Client: Which surface of the target does this minibinder cover?

Consultant: It covers a largely hydrophobic stretch of strands and neighbouring loops on proteasome assembly chaperone 3 from Coccomyxa. All structures and changes in binding here are computed, not measured.

Client: The target is: MVQSFPVRTQQWEADVGGTRTDFLSTLYTDRLMVVATQLGALGTIQSAKAEAVLEGQHTFAVDTLLGRRDDSALTVCARHMAEKLLDAGCTRPLLLSVGLRDHSLEAMRSIIGEVLDHPLW

The starting binder is: NYEGIEVYLYIPKFPDGDNVIKRMSLEVDGKTVSVERTIPKSADESETGFTIDHVLELNDKAEAALQ

Structure prediction before any mutation:
Amino acid sequence: MVQSFPVRTQQWEADVGGTRTDFLSTLYTDRLMVVATQLGALGTIQSAKAEAVLEGQHTFAVDTLLGRRDDSALTVCARHMAEKLLDAGCTRPLLLSVGLRDHSLEAMRSIIGEVLDHPLW
Amino acid sequence: NYEGIEVYLYIPKFPDGDNVIKRMSLEVDGKTVSVERTIPKSADESETGFTIDHVLELNDKAEAALQ
Repeated sequence: MVQSFPVRTQQWEADVGGTRTDFLSTLYTDRLMVVATQLGALGTIQSAKAEAVLEGQHTFAVDTLLGRRDDSALTVCARHMAEKLLDAGCTRPLLLSVGLRDHSLEAMRSIIGEVLDHPLW
Repeated sequence: NYEGIEVYLYIPKFPDGDNVIKRMSLEVDGKTVSVERTIPKSADESETGFTIDHVLELNDKAEAALQ
């Protein structure tokens, strides 16, 4: 019996901050990987996962796996996306790569919206 | 319905010389598959050296390992 390959993938493009942005999402068994890039290459790669819940509140641990470690805008984006994904029913940890020319708050919000509009979960 | 696929990002120690080897790996059905990039040590740290096509290649390797 041949088992179907369990990894699901979507690719699309959208305008983010006036710039064409390439997206990839791929759903692995234990995590969702999301890429948003305007640079032709993957930017800094971060992992965001929910921590143990105390008193009904989730916090998210964000770790930089590859790339710059001191970009607070990227950390905030990863945390916010992970929060929105959990609210939307995605319980898997997030692996996020963002490579934008400008890491503005508005661009980050657009990226999160695009990902939520293309669910694999 | 899914096999236990885990994503490991492993950055090996620098080899001799001016380059860095960067690796992305998946474990699938007890097997490990990887893509690697050799990047000059002088390259901007925020530039990972990977593209979307490398992630797709990694997924293709994982699928092949199941067959």

Each mutant is built on the best design so far, the template. What happens with Tyr2Leu, Ala62Asp and Glu63Val in the binder?

Consultant: This mutant is predicted to bind far worse. Loop residue Tyr2 lay against the target's Pro6, and helix residues Ala62 and Glu63 against its Phe5. A new charge beside that ring may be costly, but no reliable pose emerges to separate the replacements.

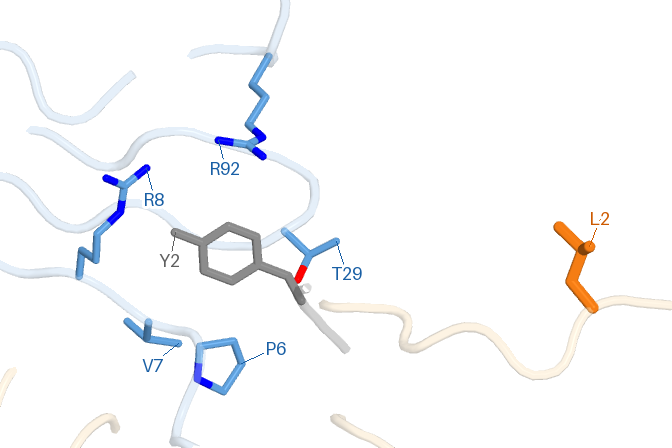
Tyr2Leu overlaid on the template's pose near target Pro6, with the old side chain gray, the new one orange and target residues blue. These views use one predicted model apiece and draw its polar contacts as dashes; some don't hold up in repeat predictions, and the text doesn't count them.

Client: What about Tyr2Leu, Thr48Arg and Asn59Phe?

Consultant: Predicted binding is greatly reduced, and the binder's placement is uncertain. Loop residue Thr48 hydrogen-bonded to the target's Leu42 backbone, and helix residue Asn59 to its Thr26 and Tyr28. Arginine may crowd the first site, and phenylalanine cannot make the bonds at the second.

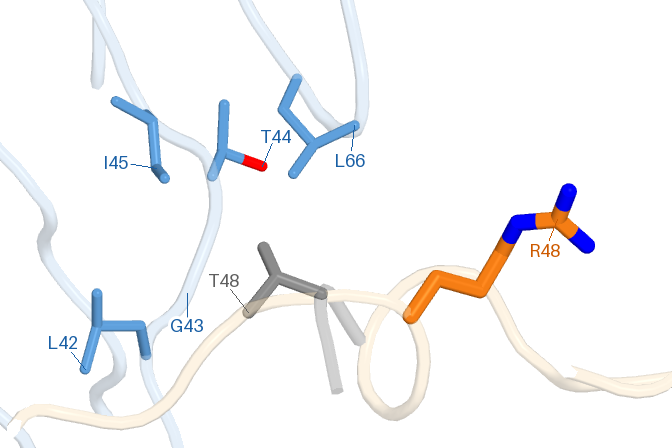
Thr48Arg overlaid on the template's pose near target Leu42, Gly43 and Ile45.

Client: And Ile11Phe, in the first strand?

Consultant: Predicted binding is essentially unchanged. Isoleucine touched the target's Leu66, while the ring also reaches its Ile45, Leu65 and Leu95. This hydrophobic patch seems to accept either, though contacts lost in a binder loop may offset any gain.

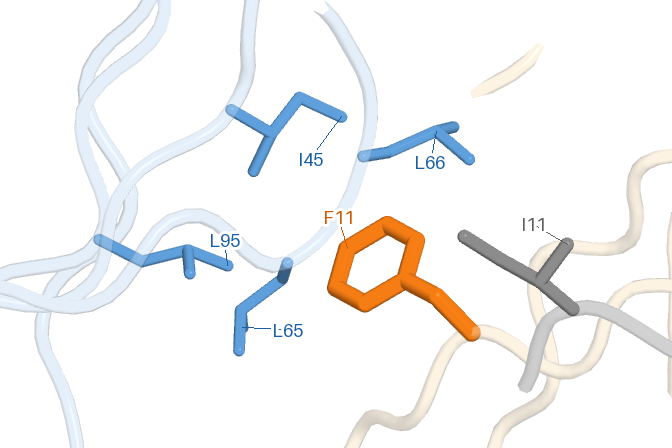
Ile11Phe, with the template overlaid on the mutant's pose, near target Ile45, Leu65, Leu66 and Leu95.

Client: How do Tyr2Asp and Val55Ala fare?

Consultant: The pair ranks lower. Aspartate gives up the contact with target Pro6. In the helix, alanine only grazes the target's Leu24 and Met33, where valine sat snugly, so it may leave a hydrophobic gap.

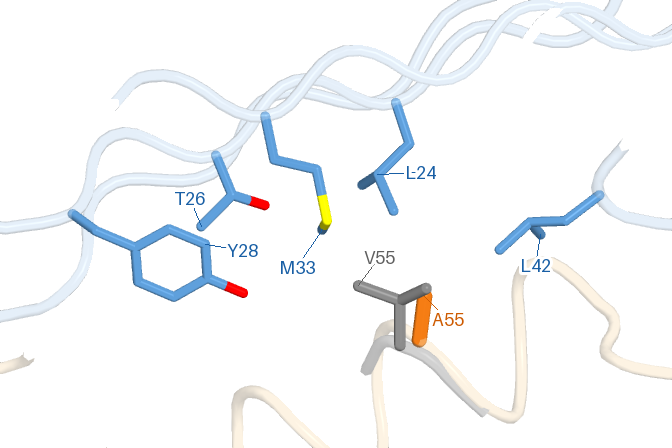
Val55Ala near target Leu24 and Met33.

Client: What does Ser42Thr do?

Consultant: It is predicted to bind better and becomes the template. Neither side chain at this binder loop position keeps contact with the target, and binder Thr48 even loses some packing, so the contacts leave the gain unexplained.

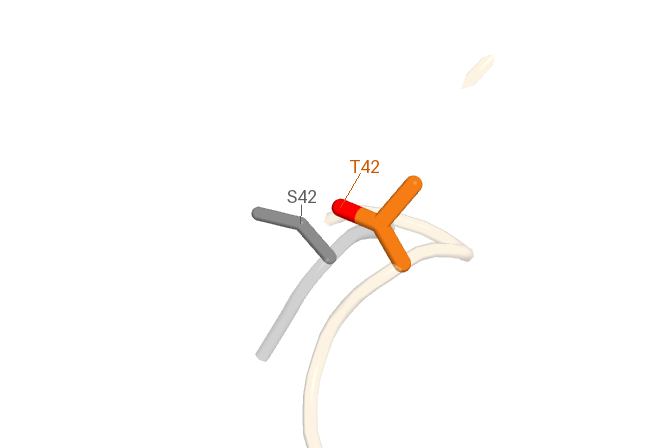
Ser42Thr, with no target residue close enough to draw.

Client: And Met24Leu, in the second strand?

Consultant: This is expected to be a weaker binder. Methionine brushed the target's Met33, and leucine brushes its Ile45 instead. Binder Asn59 also loses its hydrogen bond to target Thr26, hinting that the branched side chain shifts the fit.

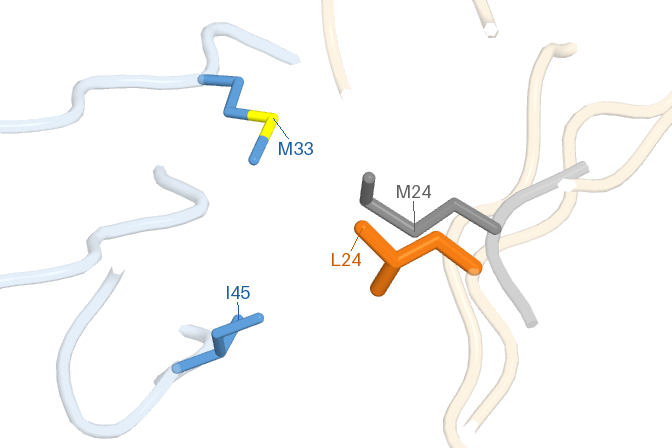
Met24Leu near target Met33 and Ile45.

Client: What about Ile5Arg, Lys22His and Glu63Asn?

Consultant: Predicted binding is improved, and all three enter the template. Loop residue Arg5 gives up isoleucine's packing on target Pro6 and hardly meets the target. Strand residue His22 rests on target Leu66, as lysine did. Asn63 leaves target Phe5 for Pro6 and Val7, hydrogen-bonding to the latter's backbone. That bond could help, but no replacement can be credited alone.

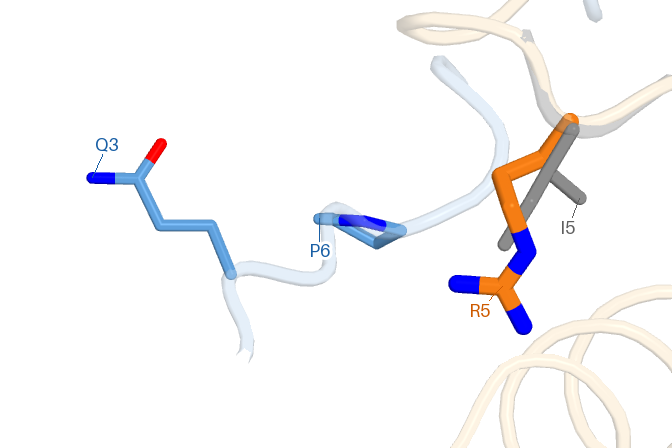
Ile5Arg near target Gln3 and Pro6.

Client: How does Tyr2Ala compare?

Consultant: It is predicted to be harmless, though no improvement, so the template stays. Tyrosine now lay against the target's Phe5 and Val7, and alanine makes no lasting contact. The ring appears dispensable here.

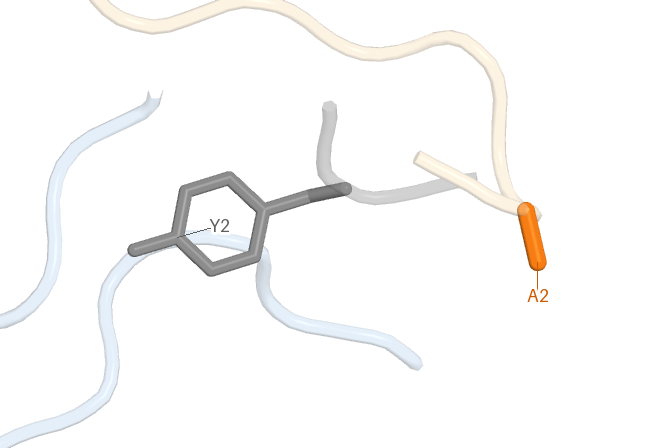
Tyr2Ala, with the template overlaid on the mutant's pose and no target residue close enough to draw.

Client: And Pro12Asp with Asn63Glu?

Consultant: This mutant ranks higher and becomes the template. Asp12, in the first strand, just reaches target Leu66, where proline had no stable contact. The restored Glu63 gives up the bond to target Val7 and returns to its Phe5, as does binder Ala62. That bond is apparently not essential, though either replacement could supply the gain.

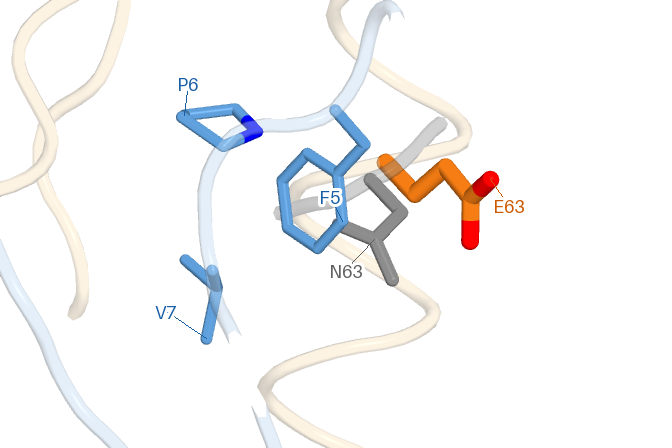
Asn63Glu near target Phe5, Pro6 and Val7.

Client: What of Glu6Ile and Val7Ile?

Consultant: Together they are predicted to be harmful. In this binder loop, Ile6 makes less contact with target Thr29 than glutamate did. Ile7 keeps valine's packing on target Pro6 and Val7 and its backbone bonds to Thr29. The looser contact at binder position 6 is one possible cause.

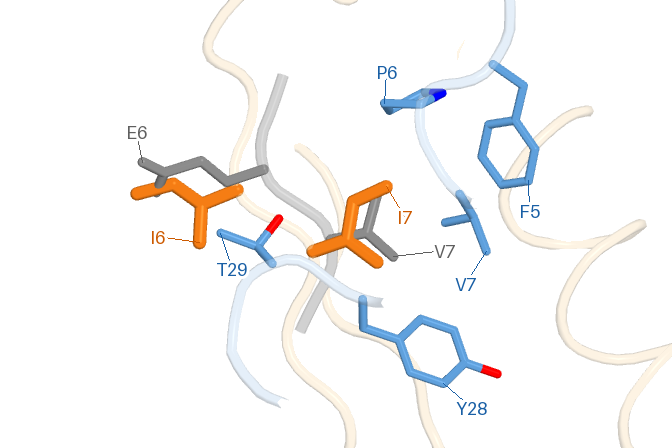
Val7Ile and Glu6Ile near target Pro6, Val7 and Thr29.

Client: And Asn59Leu?

Consultant: It ranks about level, and the template keeps asparagine. Hydrogen bonds to the target's Thr9, Thr26 and Tyr28 give way to leucine packing against its Phe5, Val7 and Tyr28. Hydrophobic contact seems to compensate for the lost bonds.

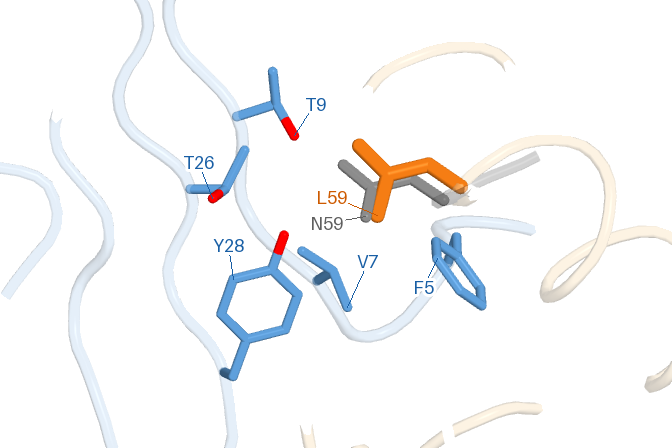
Asn59Leu near target Phe5, Val7, Thr9, Thr26 and Tyr28.

Client: What happens with Thr48His?

Consultant: It is predicted to bind worse. Histidine touches the target's Leu42, Ile45 and Leu66, but bonds to the backbone of its Gly43 instead of Leu42. Binder Phe50 also stops packing on that leucine. Threonine's compact shape and well-placed hydroxyl probably suit this loop better.

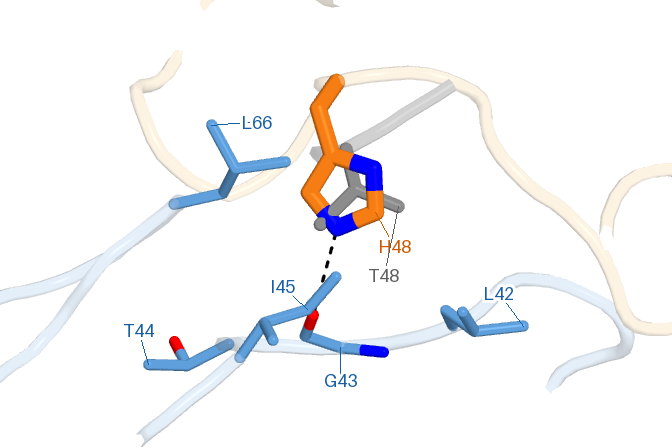
Thr48His near target Leu42, Gly43, Ile45 and Leu66.

Client: How about Thr48Gln, Ile52Glu and Ala62Lys?

Consultant: The mutant ranks far lower, with no dependable pose. Helix residue Ile52 sat against the target's Asp22, Leu24 and Val35, where glutamate would meet hydrophobic side chains and a like charge. Glutamine could also disturb the bond to target Leu42, and lysine could crowd its Phe5.

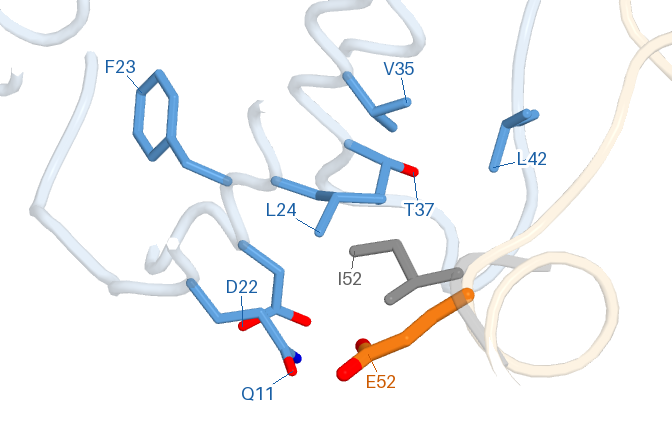
Ile52Glu overlaid on the template's pose near target Asp22, Leu24 and Val35.

Client: And Glu6Leu, Met24Tyr and Thr48Ser?

Consultant: Expect a much weaker binder. Leu6 still touches target Thr29, and Tyr24 now presses on target Leu42 and Ile45. Ser48, despite its hydroxyl, loses steady contact with the target. Threonine's methyl may hold the loop in place, or the tyrosine may displace it.

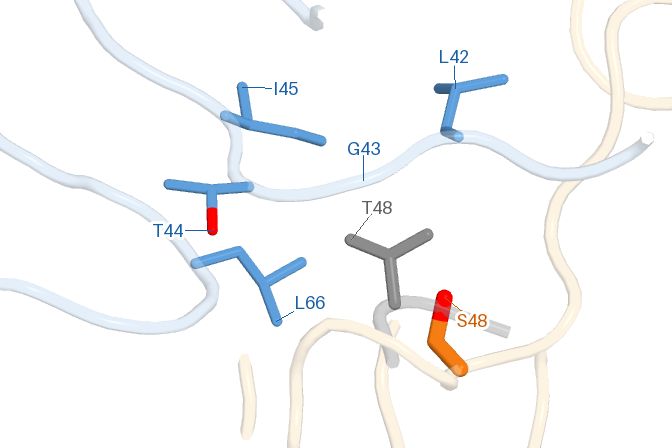
Thr48Ser near target Leu42, Gly43 and Ile45.

Client: What about Glu45Gln, Phe50Trp and Val55Phe?

Consultant: Predicted binding is sharply reduced. Loop residues Gln45 and Trp50 keep their predecessors' contacts, with target Arg68 and Leu42 respectively. Phe55 keeps target Met33 but trades its Leu24 for Leu42. Other binder residues lose contacts, including the Asn59 bond to target Thr26, suggesting that the larger rings push the surfaces apart. Removing a negative charge near the arginine may also matter.

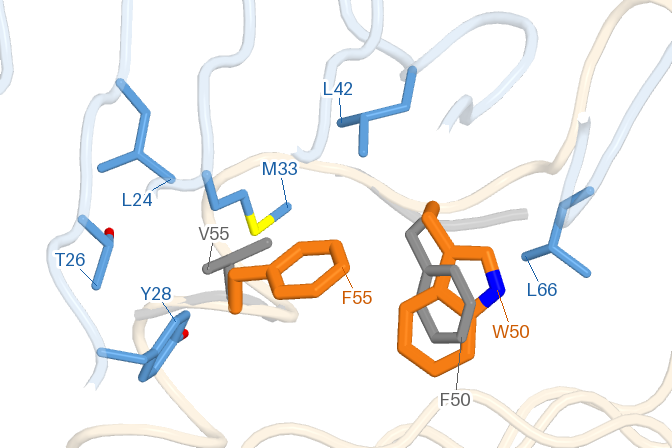
Val55Phe and Phe50Trp near target Leu24, Met33 and Leu42.

Client: And Val55Met with Asn59Asp?

Consultant: They are predicted to bind worse. Methionine keeps valine's partners and adds target Leu42. Aspartate loses asparagine's hydrogen bonds and touches only target Phe5. Unlike leucine, it brings a charge with little compensating packing, though methionine's length could contribute too.

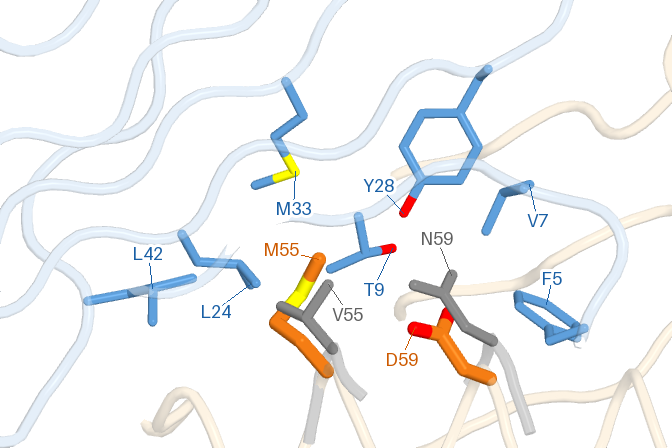
Val55Met and Asn59Asp near target Phe5, Leu24, Tyr28 and Met33.

Client: Which design comes out best overall?

Consultant: The template carrying Ile5Arg, Pro12Asp, Lys22His and Ser42Thr is predicted to bind far better than the start, with a confidently modelled interface. Its sequence is: NYEGREVYLYIDKFPDGDNVIHRMSLEVDGKTVSVERTIPKTADESETGFTIDHVLELNDKAEAALQ

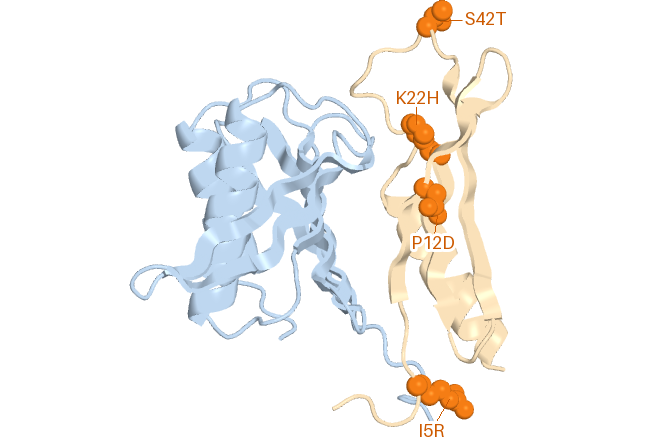
The final complex, with the target pale blue, the binder pale orange and side chains that differ from the start as orange spheres.

Client: So what does this target want from a binder?

Consultant: The predictions favor binder Thr48 and Phe50 hydrogen-bonding to the backbone of target Leu42, and medium-sized hydrophobic side chains, Ile52 and Val55, over target Leu24, Met33 and Val35. Binder position 11 takes isoleucine or phenylalanine against the patch around target Leu66, while position 59 takes asparagine or leucine beside target Tyr28. Binder Val7 pairs its backbone with target Thr29, and Ala62 and Glu63 cover target Phe5.

The retained replacements make little direct contact, apart from His22, and all leave those central residues intact. The predictions argue against histidine at binder position 48 and leucine at 24. Less certainly, since the evidence comes from combined replacements, they suggest avoiding other departures from Thr48, resizing Val55, and placing charges at binder positions 52, 59 or 62.